Q: An arginine on a helix, with a methionine and two phenylalanines close by, marks this site on a polymerase nucleotidyl transferase domain-containing protein from Cyanobacteriota. The binder is a nanobody.

The target sequence: MIPFSQIQAFSQQIAERFEPERIILFGSYACGEPNKNSDVDLLVILPFEELPVHKAIEIRQRVPATFPLDLIARTPEQIQQRLEMGDFFIQDILNNGQVLYEAHHSRMD

The starting design: QVQLVESGGGLVQAGGSLRLSCAASGSPLSIYNVGWYRQAPGKQRELVAAIYTNGSTKYADSVKGRFTLSRDNAKNTVYLQMNSLKPEDTAVYYCNVSGSLDYWGQGTQVTVSS

Backbone model:
């Protein structure tokens, strides 16, 4: 079992290097059902031009994890497109995931 | 890299059935979310059915009770059984793998005649 504080510290390192819009924890660690074999599941939302898998590799290379990690990189536009298509996976992450980092550009009230 | 091949589309009369297949190579489908999406001319691509890595399945309301998604891990293939087809089901059906990747097949045409 990976402590939440370790996951939070890892997300902070990503935030310092990549300045994402958001980092969202999802999967078993977000829902409270992890076991010792569970991956930590992160969605990192940031602008980029590369293929998502290449961006995810770059993040993992520059901020190496010390625990099993499944990292997904997406642009804000990609997120919006998947929501418009009805992708339940993306919807569930956004609605039920735990936000570990959000950029200081506050939403207007 | 994952390569996806959709098959099983065609012309069928209303009330008929088709079975779509999405066969993958290069990586096991079991480690990705796998879904079928469809796009009719002039319309936005929409989810039809998906199976997620946690084992859950979801169906669009318009197909619920008529379509059944299944996966055969030994064949690295996902199937969409489409029963009680309606003209409104006419579209190009796309297989999608998502998660660490986001990759689409080239699509298979389904045409339902009245």

How do they meet?

A: Every structure and binding effect here comes from computation, with nothing measured. Numbering runs sequentially along each chain, without an antibody scheme.

That arginine, the target's Arg82, forms hydrogen bonds with the binder's Tyr37 and Asn96 and a salt bridge with its Asp102. The nanobody framework surrounds target Met85, CDR1 and CDR2 lie against target Phe88 and Phe89, and CDR3 reaches target Val53 and Arg74.

Q: The first round tries N96I/S100L, both in CDR3. What happens?

A: The modelled interface deteriorates sharply, and the nanobody has no reliable placement. Its Asn96 hydrogen-bonds to target Arg82, which an isoleucine side chain cannot do, while its Ser100 only grazes target Val53 and Ile72. Either swap could be responsible.

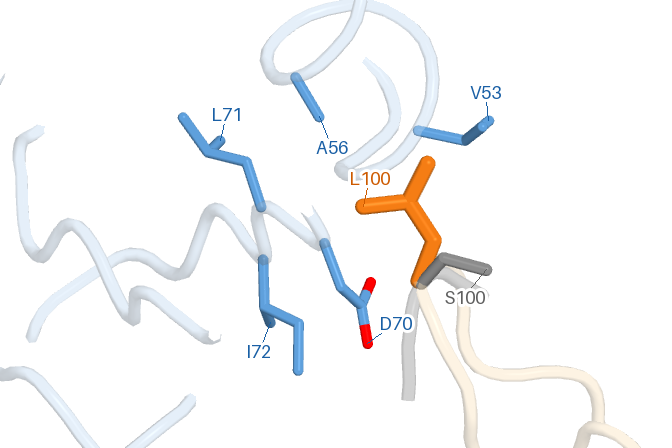
S100L is overlaid on the earlier pose, with the old side chain gray, the new one orange, and target residues including Val53 and Ile72 blue. Throughout, dashed lines are the polar contacts of just the one model drawn; the description keeps to bonds found in a majority of the models.

Q: What about K58L alone, in CDR2?

A: Again the modelled interface deteriorates badly, leaving the pose uncertain. The binder's Lys58 rests against target Phe88. Lysine offers a ring both a flexible hydrocarbon stem and a positive tip, and leucine may be a poor substitute for that combination.

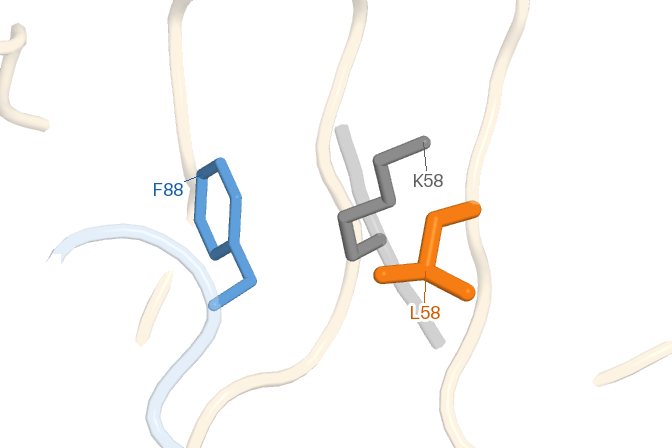
K58L is shown beside target Phe88.

Q: And Y52L, in the same loop?

A: The modelled interface improves, making this the best design so far. Leucine lies against target Phe88 and Phe89 as tyrosine does, and the binder's Ala50 now meets Phe88 too. The smaller hydrophobic side chain may let the loop settle closer to the rings.

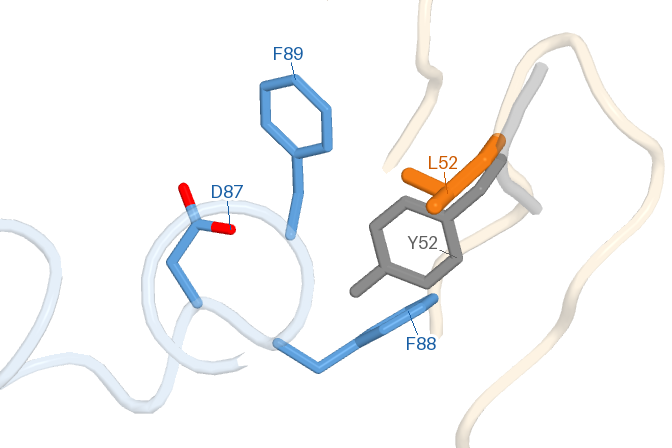
Y52L appears with target Asp87, Phe88 and Phe89.

Q: With Leu52 carried forward, what does L52V/K58P do?

A: It makes the modelled interface deteriorate severely, with no dependable pose. Both original side chains touch target Phe88, and the leucine also touches Phe89. Valine has less reach and proline constrains the backbone, so either might disturb this patch.

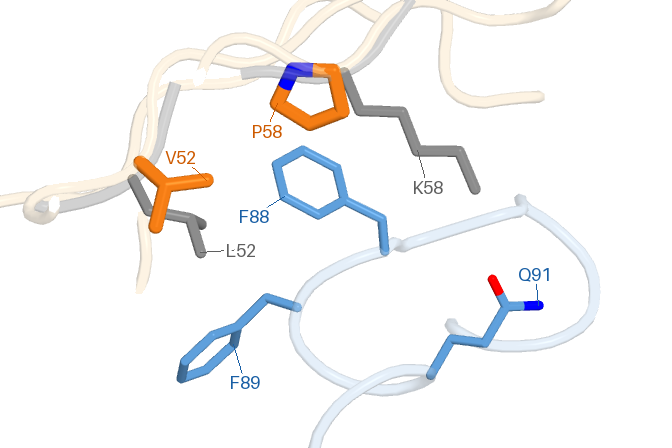
L52V/K58P is overlaid on the earlier pose near target Phe88, Phe89 and Gln91.

Q: How does A50T/T57A fare, also in CDR2?

A: The modelled interface deteriorates. Where the binder's Ala50 sits against target Phe88, threonine only skims it, and position 57 loses its faint touch on that ring. A hydrogen bond from binder Gln44 to target Glu84 also disappears. Branched, polar threonine may fit poorly at 50, though the pair leaves that open.

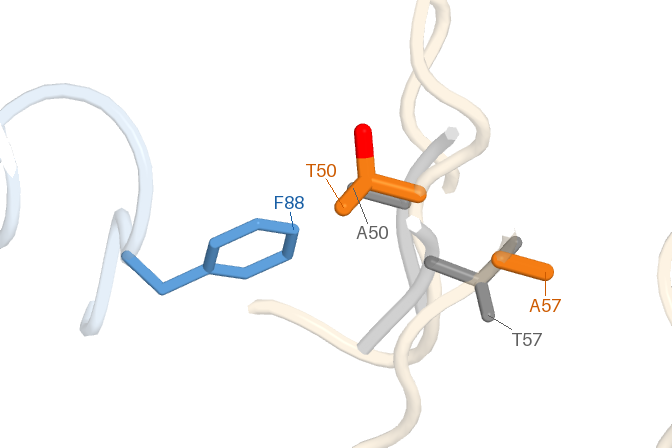
A50T/T57A is drawn with target Phe88.

Q: What comes of V34T/L101A, in CDR1 and CDR3?

A: This pair improves the modelled interface, and both swaps are kept. Binder position 34 has no stable target contact before or after. At 101, leucine's packing against target Val53 gives way to a backbone hydrogen bond with target Arg74, while binder Ala50 eases off target Phe88. The backbone may matter more than bulk at 101, but neither swap can take sole credit.

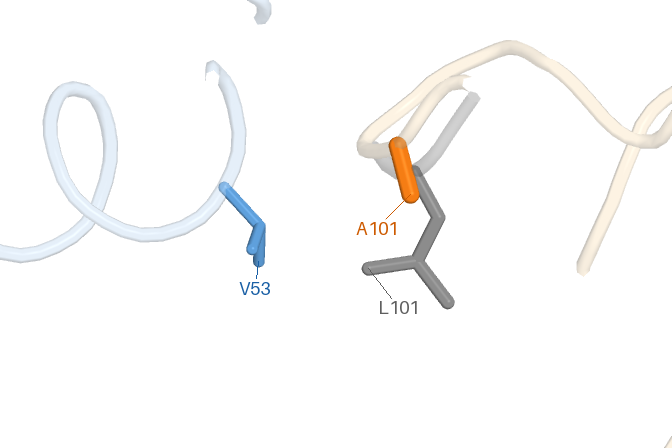
L101A is shown next to target Val53.

Q: Then L52Y/S100L?

A: The modelled interface deteriorates steeply, and no trustworthy pose emerges. Tyrosine undoes the earlier gain beside target Phe88 and Phe89, yet the starting design holds a pose with it. That casts suspicion on the binder's Leu100, which may be too bulky where serine just brushes target Val53, Ile72 and Arg74.

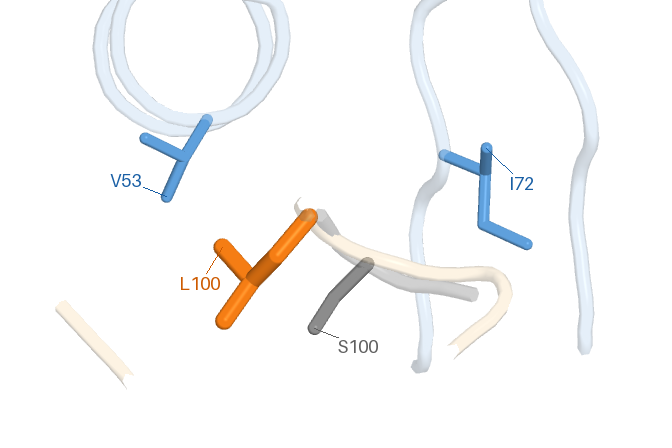
S100L appears beside target Val53 and Ile72.

Q: Suppose two tyrosines go in, as T57Y/D102Y?

A: A large deterioration of the modelled interface follows, with the placement unresolved. The binder's Thr57 hardly meets target Phe88, but its Asp102 forms the salt bridge with target Arg82. Losing that negative charge is the likelier cause.

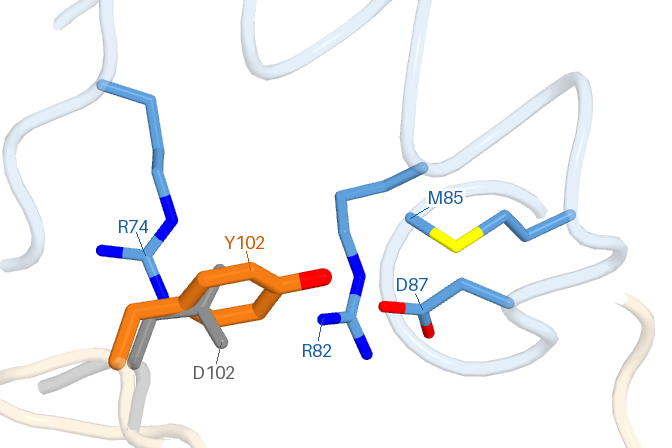
D102Y is overlaid on the earlier pose among target Arg74, Arg82, Met85 and Asp87.

Q: What about L52S/D102A?

A: Here too the modelled interface deteriorates greatly and has no settled pose. Serine gives up leucine's hydrophobic cover for target Phe88 and Phe89, and alanine cannot pair with the charge of target Arg82. The two effects cannot be separated.

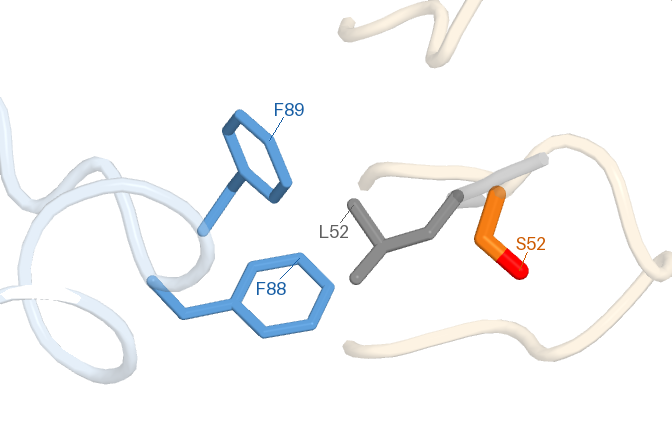
L52S is set on the earlier pose beside target Phe88 and Phe89.

Q: What does the single CDR3 swap S98E do?

A: The modelled interface deteriorates sharply. The binder's Ser98 lightly touches target Arg74 and Arg82, so an acid might look attractive, yet the glutamate variant has no convincing pose. The contacts do not explain why, and nearby positive charge is evidently no guarantee.

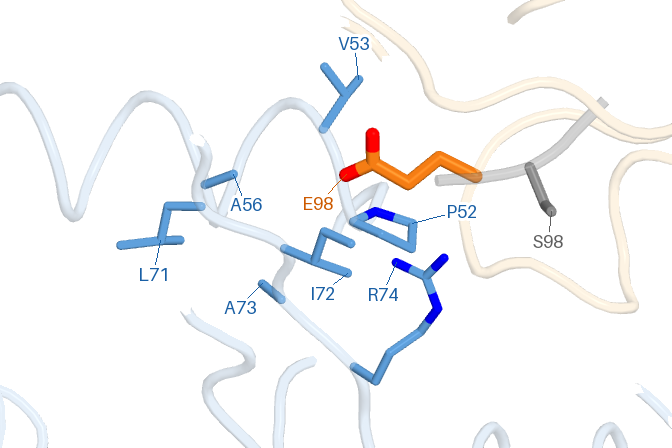
S98E is shown with target residues including Val53, Ile72 and Arg74.

Q: And N96Q/D102E?

A: The modelled interface deteriorates heavily, leaving no clear arrangement. The binder's Asn96 and Asp102 both hold target Arg82, and each swap keeps the functional group while adding a methylene. This suggests that at least one of those contacts depends on length as well as chemistry.

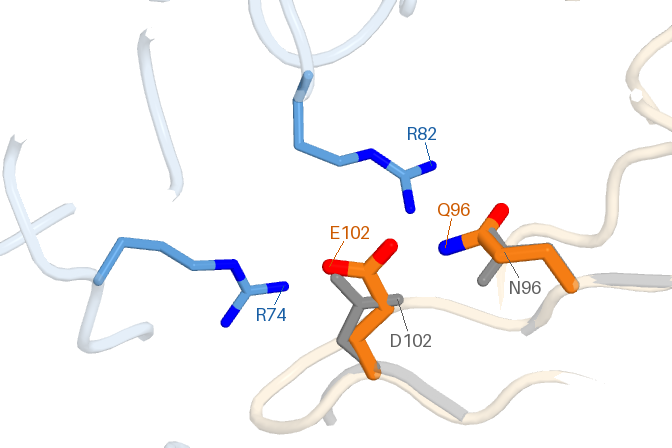
N96Q/D102E is overlaid on the earlier pose with target Arg74 and Arg82.

Q: How does the round with N33Y/S98G go?

A: It brings a severe deterioration of the modelled interface and an uncertain pose. In CDR1, Asn33 lies against target Phe89, where tyrosine may be too large. Glycine removes serine's light contact with target Arg74 and Arg82 and could also loosen CDR3.

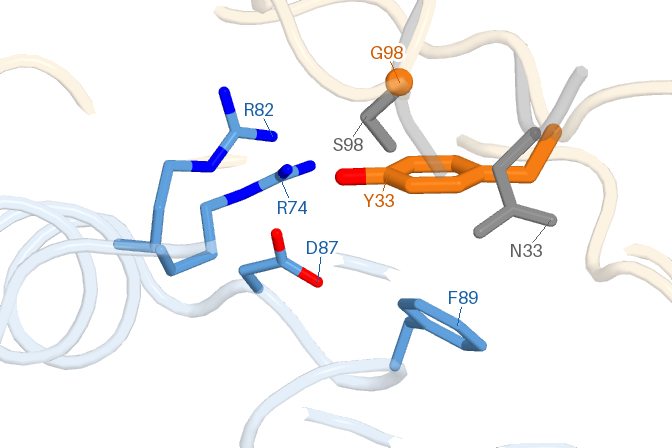
N33Y/S98G is placed on the earlier pose near target Arg74, Arg82, Asp87 and Phe89.

Q: What of N33D/S100Q?

A: The modelled interface deteriorates drastically, without a reliable placement. Aspartate puts a charge where neutral asparagine meets target Phe89, and glutamine adds length where serine grazes target Val53, Ile72 and Arg74. Either could be the problem.

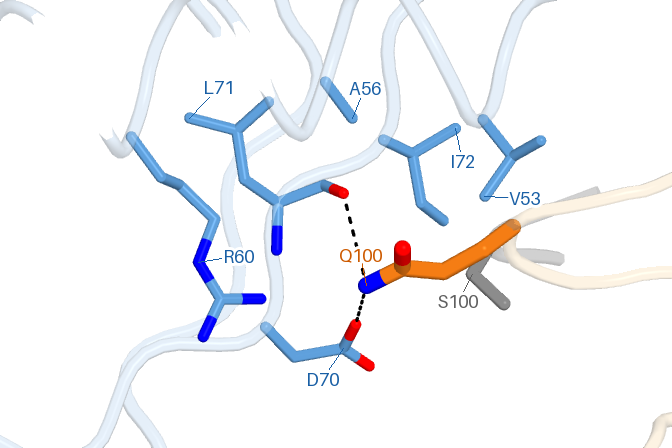
S100Q appears with target residues including Val53, Leu71 and Ile72.

Q: What happens with S56T/S98W, in CDR2 and CDR3?

A: The modelled interface is essentially unchanged, so neither swap is kept. Binder position 56 still only skims target Phe88. Tryptophan at 98 goes well beyond serine's light touch, lying against target Arg82, Asp87 and Phe89 and hydrogen-bonding to Asp87. The binder's Leu47 and Ala50 gain packing with target Phe88, while its Trp104 loses packing with target Arg82. Added contacts need not add up to better predicted binding.

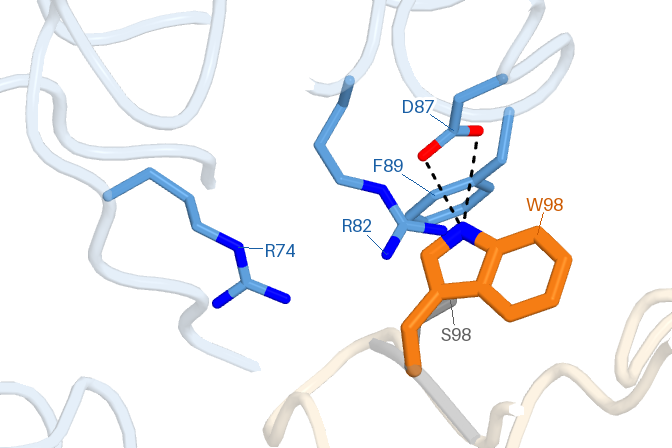
S98W is drawn among target Arg74, Arg82, Asp87 and Phe89.

Q: And N96L/Y103F, within CDR3?

A: The modelled interface deteriorates badly, and the pose becomes doubtful. The binder's Tyr103 scarcely reaches target Val53, whereas leucine at 96 cannot supply asparagine's hydrogen bond to target Arg82. That makes N96L the stronger suspect.

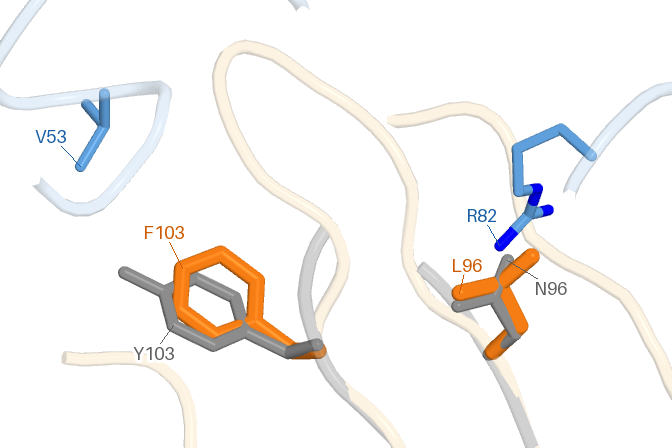
N96L/Y103F is overlaid on the earlier pose with target Val53 and Arg82.

Q: What does T57W/S100A give?

A: The modelled interface improves, and this becomes the best design so far. The binder's Trp57 only grazes target Phe88, as threonine does. Its Ala100 keeps serine's faint contacts with target Val53, Ile72 and Arg74 and also brushes Pro52 and Leu71. A small nonpolar group may suit that largely hydrophobic patch, but such light contacts do not establish which swap helps.

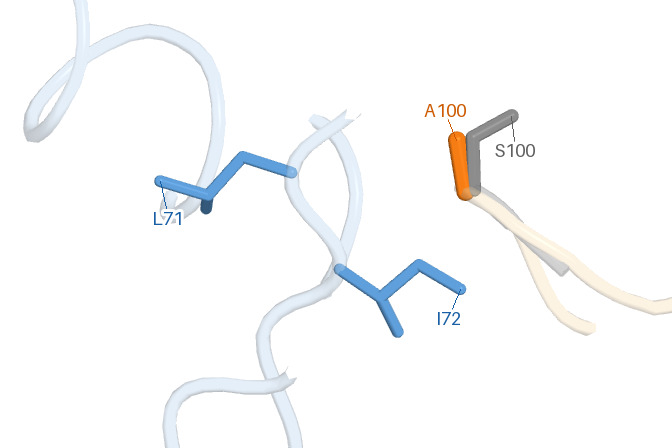
S100A is shown beside target Leu71 and Ile72.

Q: From there, what about A50W?

A: It causes the modelled interface to deteriorate sharply, with no credible pose. The binder's Ala50 sits at the edge of contact with target Phe88, and there is probably too little room for tryptophan's double ring.

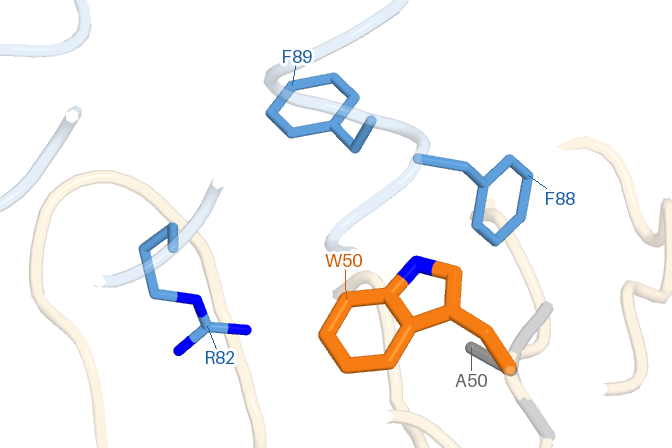
A50W is set on the earlier pose near target Arg82, Phe88 and Phe89.

Q: How does L52T/N96K turn out?

A: The modelled interface deteriorates severely, and the placement is unclear. Threonine offers target Phe88 and Phe89 less hydrophobic surface than leucine. Lysine replaces a hydrogen-bond partner of target Arg82 with a like charge that may repel it. Both could contribute.

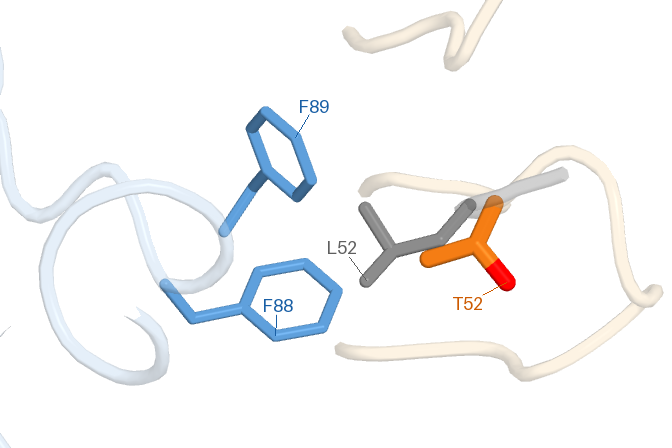
L52T is overlaid on the earlier pose beside target Phe88 and Phe89.

Q: And K58L on the best design so far?

A: The modelled interface deteriorates greatly, although this time a pose holds. The binder's Leu58 rests on target Phe88 as lysine does, but its Leu52 loses its packing against that ring. Lysine may help seat the ring against the rest of CDR2.

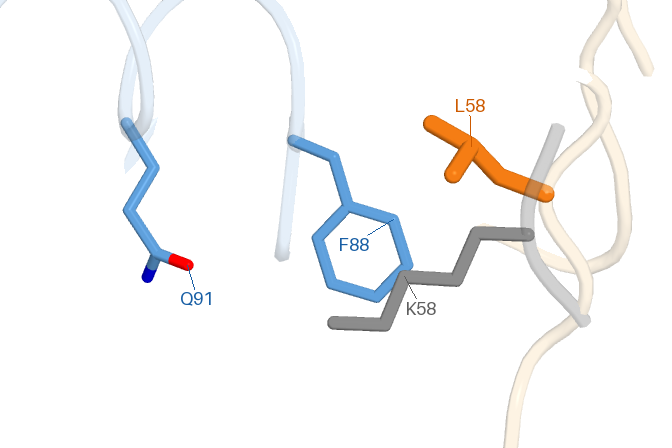
K58L appears with target Phe88 and Gln91.

Q: Which design comes out best overall?

A: The one carrying V34T/Y52L/T57W/S100A/L101A. Its modelled interface improves greatly over the start and is predicted with confidence.

Its sequence: QVQLVESGGGLVQAGGSLRLSCAASGSPLSIYNTGWYRQAPGKQRELVAAILTNGSWKYADSVKGRFTLSRDNAKNTVYLQMNSLKPEDTAVYYCNVSGAADYWGQGTQVTVSS

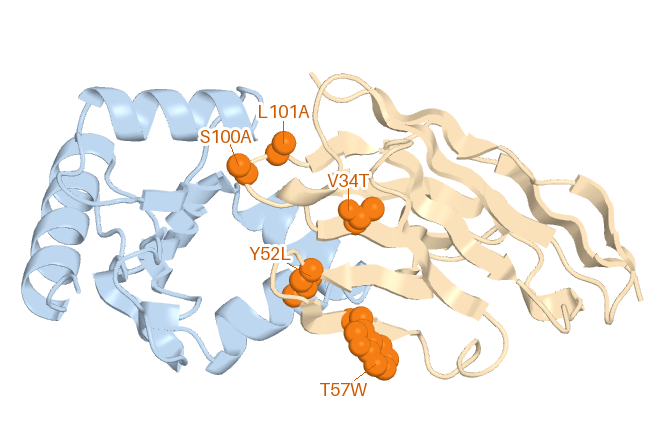
The whole final complex shows the target in pale blue and the binder in pale orange, with side chains that differ from the start as orange spheres.

Q: So what does this target want from a binder?

A: The predictions favor short polar partners for target Arg82: the binder's Asn96 for a hydrogen bond and Asp102 for a salt bridge, supported by a hydrogen bond from its Tyr37. Every round that alters 96 or 102 fares far worse, though each involves two swaps.

Around target Phe88 and Phe89, they favor leucine over tyrosine at binder position 52, lysine over leucine at 58, and alanine over tryptophan at 50, each shown by a single swap. The binder's neutral Asn33 completes that patch, on weaker evidence.

Near target Val53 and Arg74, they favor a CDR3 stretch of small residues, Gly99, Ala100 and Ala101, whose backbone hydrogen-bonds to the arginine. Both alanines arrive with partner swaps, so their own contributions are inferred.

The binder's framework also carries the interface, though no round varies these contacts. Its Tyr37, Arg45 and Trp104 enclose target Met85, its Leu47 bonds to that methionine backbone to backbone, and its Gln44 hydrogen-bonds to target Glu84.

The predictions argue against bulk at binder position 50, leucine at 58 and glutamate at 98. Less certainly, they also disfavor long side chains at 100, side chains smaller than leucine at 52, and changes in the length or charge of 96 and 102.